Fitting a nanobody to a Bifidobacterium endonuclease

The chemical problem at this site was that greasy side chains and positive charges lay close together. A helix displayed valine and leucines beside arginines, next to a strand with exposed hydrophobic residues and a loop rich in hydrogen-bonding groups. A binder had to cover the greasy parts while accommodating the polar ones. Every structure and binding effect described here was inferred by computation, and none was observed in an experiment.

The target was this endonuclease sequence, possibly one domain of the protein: MLDRNWRSRYGELDVVALSPERTVLFVEVKTRRGIRYGVPQEAVTARKQANLRRAGVQWLLAAEHRLSHNGIRFDVISIVVPAGGKPVVRHIREAF

The starting nanobody was: EVQLVESGGGLVQAGGSLRLSCVASGITDDDPFEAWYRQPPGNERDWVATIYDKLGNMADSVKGRFTVSRDNAKNTLYLQMNSLEPEDTATYYCWDLDEMIWGQGTLVTVSS

Computed backbone of the complex, before any changes:
Amino acid sequence: MLDRNWRSRYGELDVVALSPERTVLFVEVKTRRGIRYGVPQEAVTARKQANLRRAGVQWLLAAEHRLSHNGIRFDVISIVVPAGGKPVVRHIREAF
Amino acid sequence: EVQLVESGGGLVQAGGSLRLSCVASGITDDDPFEAWYRQPPGNERDWVATIYDKLGNMADSVKGRFTVSRDNAKNTLYLQMNSLEPEDTATYYCWDLDEMIWGQGTLVTVSS
């Protein structure tokens, strides 16, 4: 893991990681607790996607982040914690 | 449809200079994010430079020798390569974050 909760003027990057294949991953972590039936899990909005992409840009522009890599990718990790149950984790690769 | 077309590659002797261009056609944002990557023969693609607005970041291996810039009026990304070395031999690709697309690449060969 390269960074966690990295802040920029466009927002916060939850996780920045480097894959074994040398792809820089910007991961948005969404957690929903199982509180009431029928509450839908919302997708990352177009505005949030644009802000996250701009935050990723700022991360790549920082002088301390001159690492060797072959590209970047934006992923989502969705965590649903049902009441009285085990968390359900989904990793959505190339989410946006 | 947005497309990226690289040009300016070719054969150059060590110590020489070359300027690559990447022209974006189609719809582009007012404030595009773009980057250069390169893939040496028989090796994986690797990051070279990133530019956003007037701010750029360069890989350590090319810092001081390469300069990234953009002409927004022409929707063109440039990579100025000076003091070229044989290890700079690669296919150079431009990449646009907003569209998540790659160009087709332009080959640069640096002879000793």

Numbering runs sequentially along each chain, without an antibody scheme. In the starting model, the nanobody's framework held the target's R22 and its loop from R66 to G71, while CDR1 and CDR2 met the helix and CDR3 reached I72 and F74. Each variant was compared with its parent, the best design up to that point.

The first variant changed F to E at position 33 in CDR1, and T to R at 50 and N to H at 57 in CDR2. F33 had rested on the target's V57 and L60, and T50 had grazed L61. N57 had hydrogen-bonded to the target's R66 and the backbone of L60 and A62. The variant scored far below the parent and had no reliable pose. Charges beside a greasy helix may have been costly, but no substitution could be singled out.

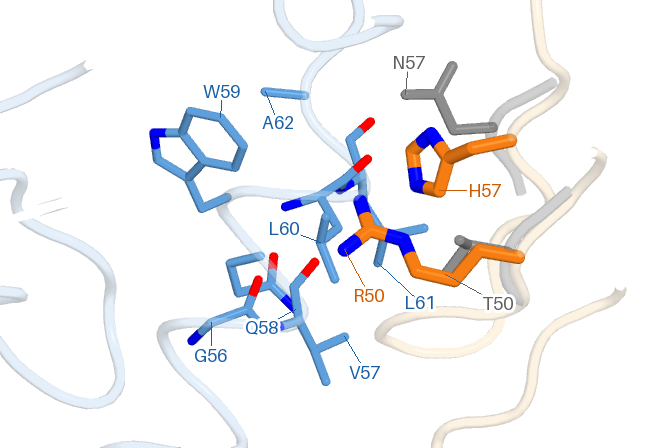
Substitutions at 50 and 57 laid onto the parent's pose near the target's V57, L60 and L61, with old side chains gray, new ones orange and target residues blue. Only one of the repeated predictions is pictured each time, with dashes for its possible hydrogen bonds; the text counts only contacts that most of the models share.

Next came F to P at position 33, G to R at 56 in CDR2, and L to R at 97 in CDR3. The old residues had touched the target's V57 and L60, L61 faintly, and F74, respectively. This combination ranked far lower. The model could not place it confidently, perhaps because two hydrophobic contacts were disturbed at once.

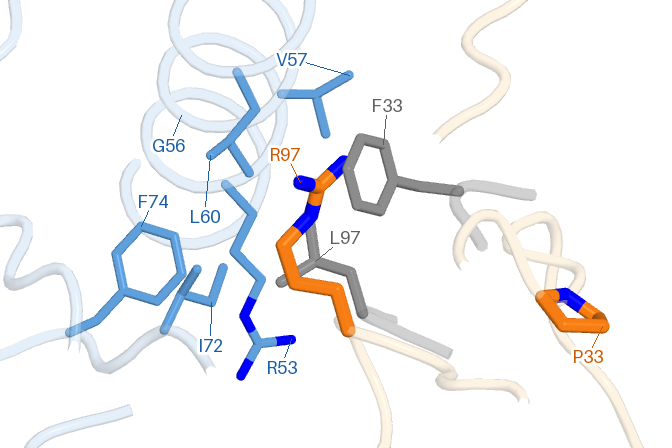
P33 and R97 laid onto the parent's pose near the target's V57, L60, I72 and F74.

L to R at position 55 replaced a CDR2 residue that only brushed the target's L61. The ranking hardly moved. The arginine hydrogen-bonded to the target's Q58 but approached its R9, so attraction and repulsion may have cancelled.

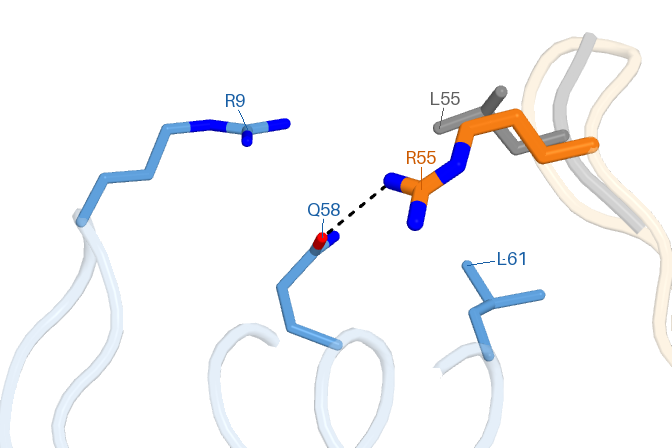
L to R at 55, with the target's R9, Q58 and L61.

D to E at position 53 lengthened a CDR2 residue with no steady target contact. It scored level with the parent. The glutamate just reached the target's R9, apparently too loosely to matter.

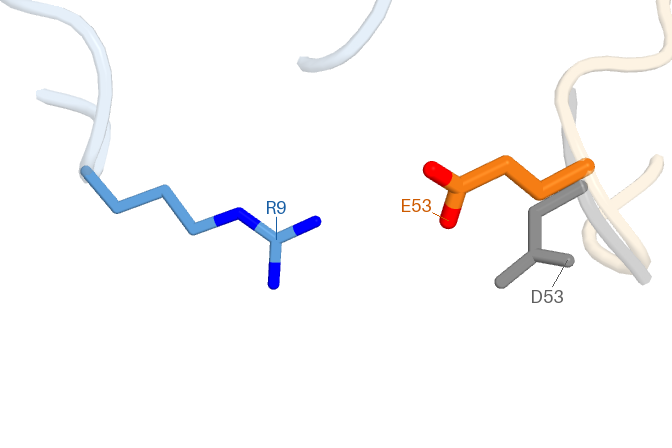
D to E at 53, with the target's R9.

Another variant changed L to E at position 55, at the edge of the target's L61. Predicted stability was essentially unchanged. The glutamate lay against L61, and tolerance of either charge suggested a position largely open to solvent.

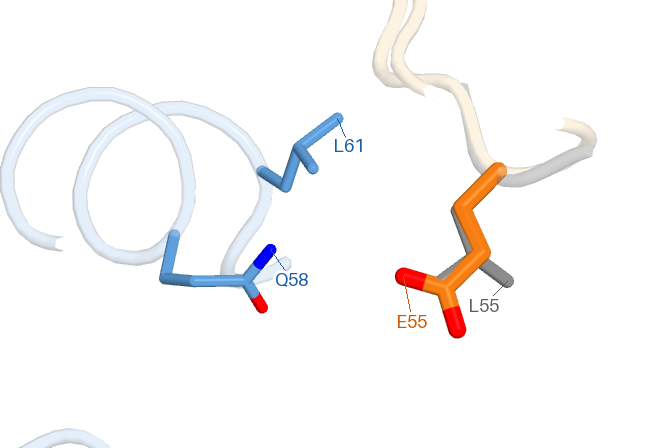
L to E at 55, with the target's Q58 and L61.

F to Y at position 33 added a hydroxyl to the ring covering the target's V57 and L60. The two designs ranked alike. Tyrosine kept both contacts, and its hydroxyl seemed to find no partner.

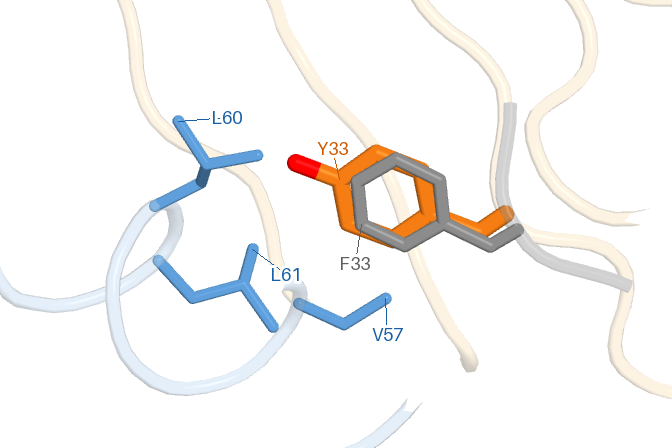
F to Y at 33, with the target's V57, L60 and L61.

F to M at position 33 exchanged that same ring for a flexible chain. This was predicted to stabilize the complex, and the variant became the parent. Methionine left the target's L60 and lay along R53, R54 and V57. Elsewhere, the binder's Y52 reached the target's Y10, L97 reached V57, and N57 bonded to the backbone of H65. A slimmer side chain probably let the neighboring loops settle more closely.

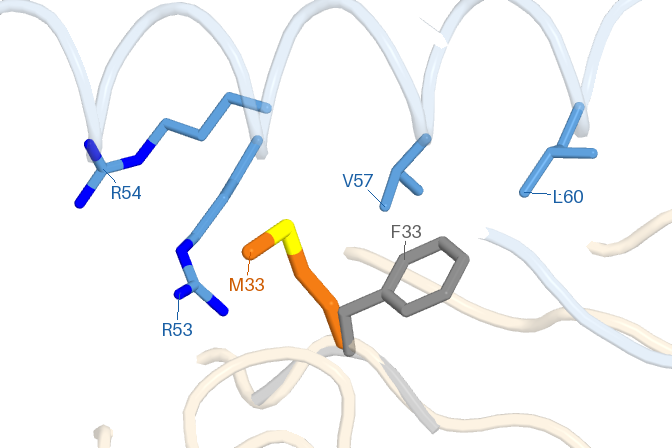
F to M at 33, with the target's R53, R54, V57 and L60.

With M33 in place, a variant combined D to K at position 53, L to R at 55 and N to K at 57. D53 and L55 had skimmed the target's R9 and L61, while N57 had bonded to the loop backbone and R66. A large destabilization was predicted. K57 kept the backbone bonds but traded the bond to R66 for a close like charge, and the binder's Y52 lost the target's L61. Added positive charge plausibly suited this arginine-rich surface poorly.

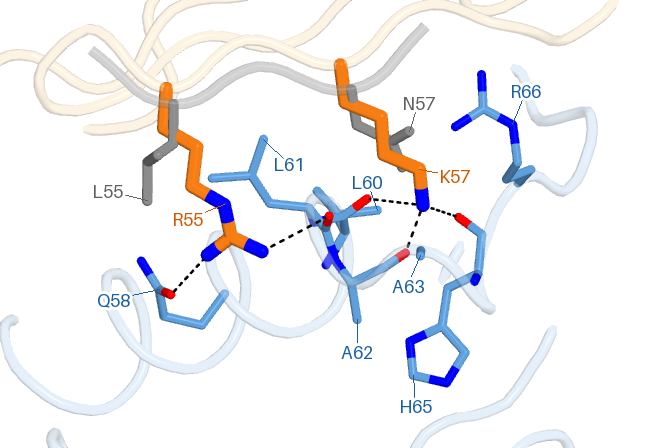
R55 and K57, with the target's Q58, L61, H65 and R66.

The next variant changed L to Y at position 55, L to R at 97 and M to L at 100. L55 had grazed the target's L61, L97 had covered V57 and I72 and made a backbone hydrogen bond to R53, and M100 in CDR3 had leaned on R53. It scored far below the parent, with no dependable pose. Arginine at a greasy contact was again a suspect, though never tested alone.

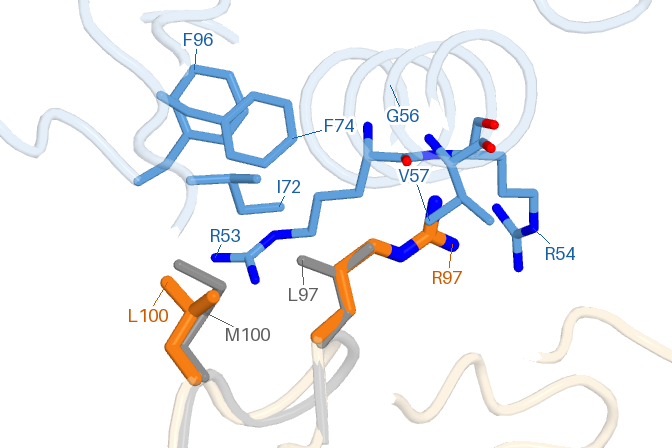
R97 and L100 laid onto the parent's pose near the target's R53, V57, I72 and F74.

T to D at position 50 came with D to E at 53 and L to I at 55. T50 now rested on the target's L61, and the other two made glancing contacts with R9 and L61. The ranking fell far lower, and the pose was uncertain. Since E53 had been harmless earlier, a carboxylate against L61 seemed a likelier cause.

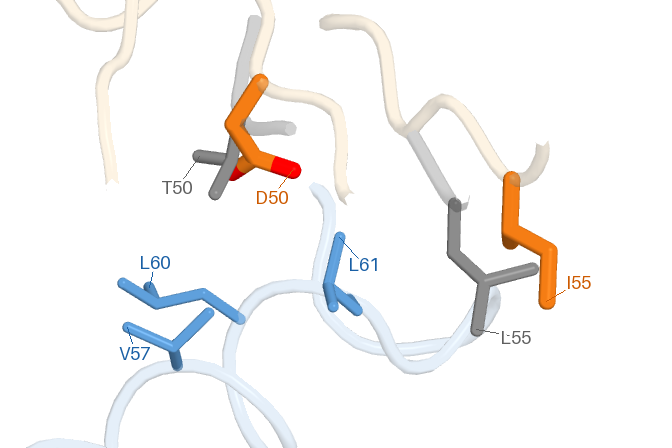
D50 and I55 laid onto the parent's pose near the target's V57, L60 and L61.

N to V at position 57 removed the amide that bonded to the target's R66 and the backbone of L60, A62 and H65. The variant scored below the parent. Valine touched L61 and R66 but made none of those bonds, and the binder's M58, D60 and K63 also lost R66. The amide appeared to organize this corner of the interface.

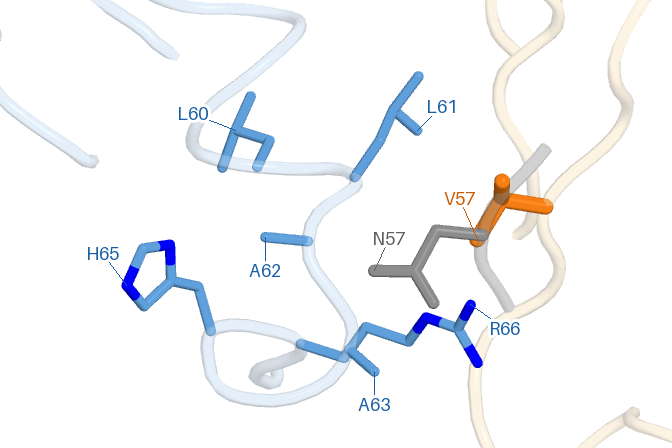
N to V at 57, with the target's L60, L61, A62, H65 and R66.

Then came E to M at position 34 in CDR1, Y to M at 52 and G to T at 56. E34 had no lasting target contact, and G56 skimmed L61. Y52 had hydrogen-bonded to the target's Y10 and packed against Y10, V57 and L61. The trio ranked higher and was carried forward. M52 gave up the hydrogen bond but kept the packing and added R54, while M34 stayed off the target and T56 remained peripheral. The binder's L55 closed on L61 and M100 on I72, although L97 lost its bond to R53. Better packing may explain the gain, but the credit could not be divided.

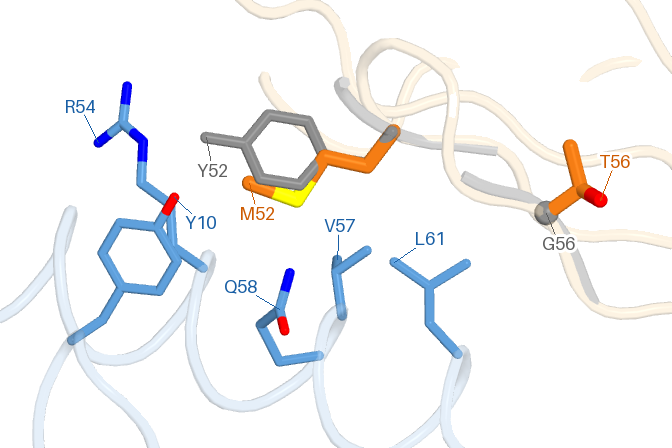
M52 and T56, with the target's Y10, R54, V57 and L61.

L to I at position 55 reshaped a side chain now lying on the target's L61. It scored on a par with the parent. Isoleucine kept that contact, adding to the suspicion that aspartate at 50 had been the problem in the earlier combination.

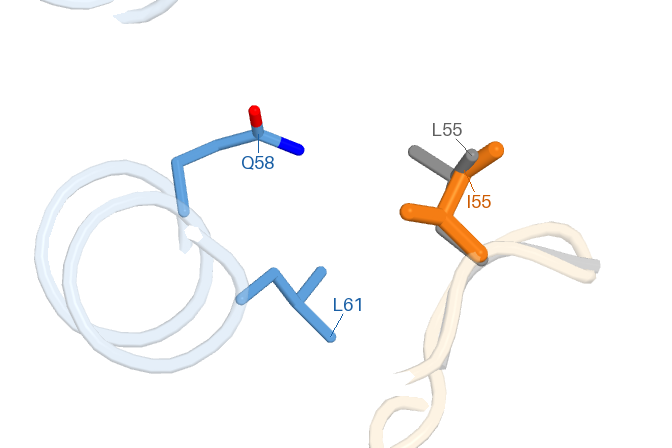
L to I at 55, with the target's Q58 and L61.

L to F at position 97 enlarged the residue over the target's V57 and I72. The substitution was predicted to stabilize the complex and was kept. The ring held both contacts and added L60, and the binder's M100 reached F74. Bridging helix and strand apparently outweighed the lost contacts of the binder's D60 with R66 and W95 with G71.

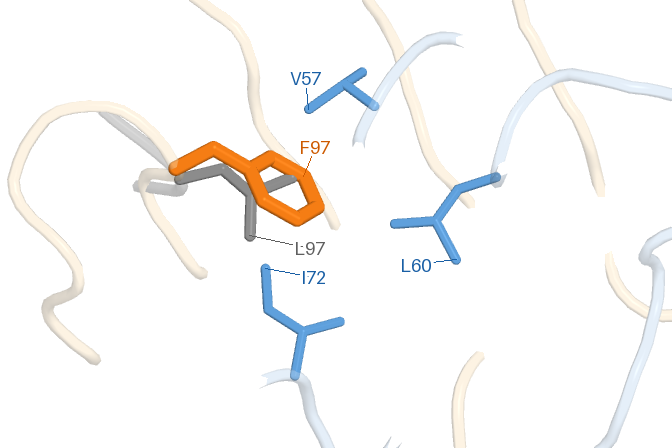
L to F at 97, with the target's V57, L60 and I72.

A further variant changed T to K at position 50, L to I at 55 and N to T at 57. T50 and L55 had packed against the target's L61, and N57 had bonded to L60, A62 and R66. It ranked far lower. K50 bonded to the backbone of L60 and the binder's D60 gained a salt bridge with R66, but T57 merely touched R66. Losing the amide's bonds and crowding a charge against leucines could both have contributed.

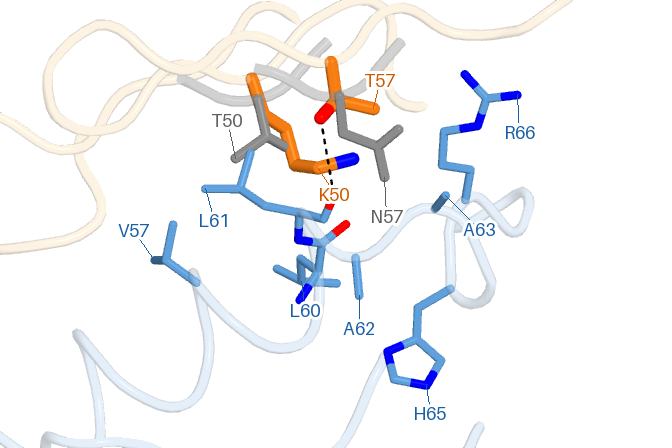
K50 and T57, with the target's L60, L61, A62 and R66.

L to Y at position 55, N to H at 57 and D to P at 98 were also tried together. L55 had rested on the target's L61, N57 had made the same three bonds, and D98 in CDR3 had brushed R53. The result scored far below the parent. H57 kept only the bond to A62, and Y55 scarcely met L61. P98 made a backbone bond to R53, but the binder's M33 lost that arginine. The thinned network at 57 was one plausible cause.

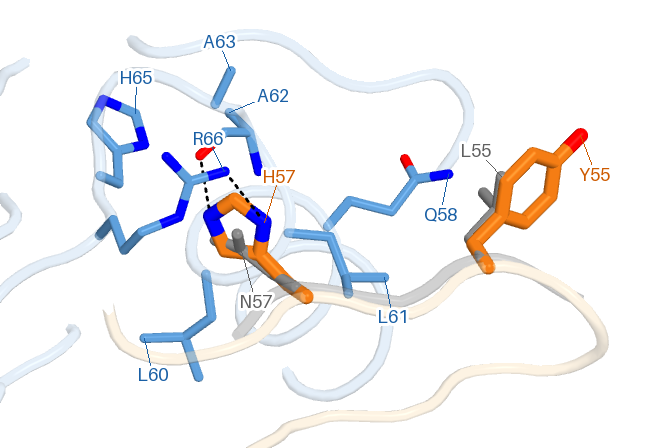
Y55 and H57, with the target's L61, A62, A63 and R66.

The best design carried M33, M34, M52, T56 and F97. It ranked far higher than the start, with a confidently predicted interface, and its sequence was: EVQLVESGGGLVQAGGSLRLSCVASGITDDDPMMAWYRQPPGNERDWVATIMDKLTNMADSVKGRFTVSRDNAKNTLYLQMNSLEPEDTATYYCWDFDEMIWGQGTLVTVSS

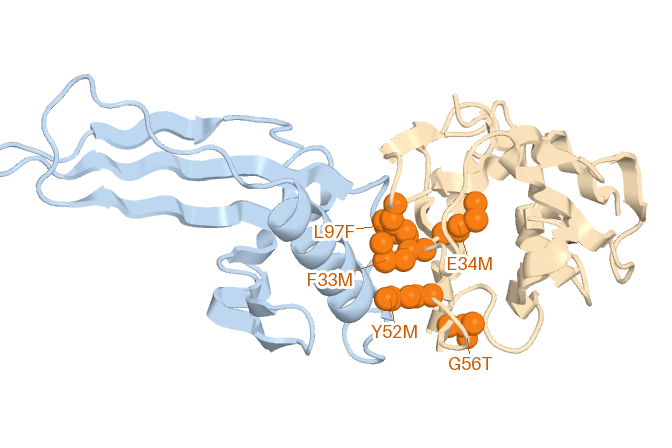
The final complex, with the target pale blue, the binder pale orange and side chains changed from the start shown as orange spheres.

For this target, the predictions favored flexible hydrophobic side chains along the helix, with methionine at binder position 33 and, less certainly, at 52. They favored phenylalanine at 97, spanning the target's V57, L60 and I72, and asparagine at 57, bonding to the target's backbone and R66. The binder's Y37 and E44 through W47 held the target's R22 and loop, and W95 covered I72, though none of these was varied. Positions 53 and 55 tolerated the single substitutions tried. The predictions argued against replacing N57 and, on evidence from combinations only, against charges at 33, 50 or 97 and clustered positive charge in CDR2.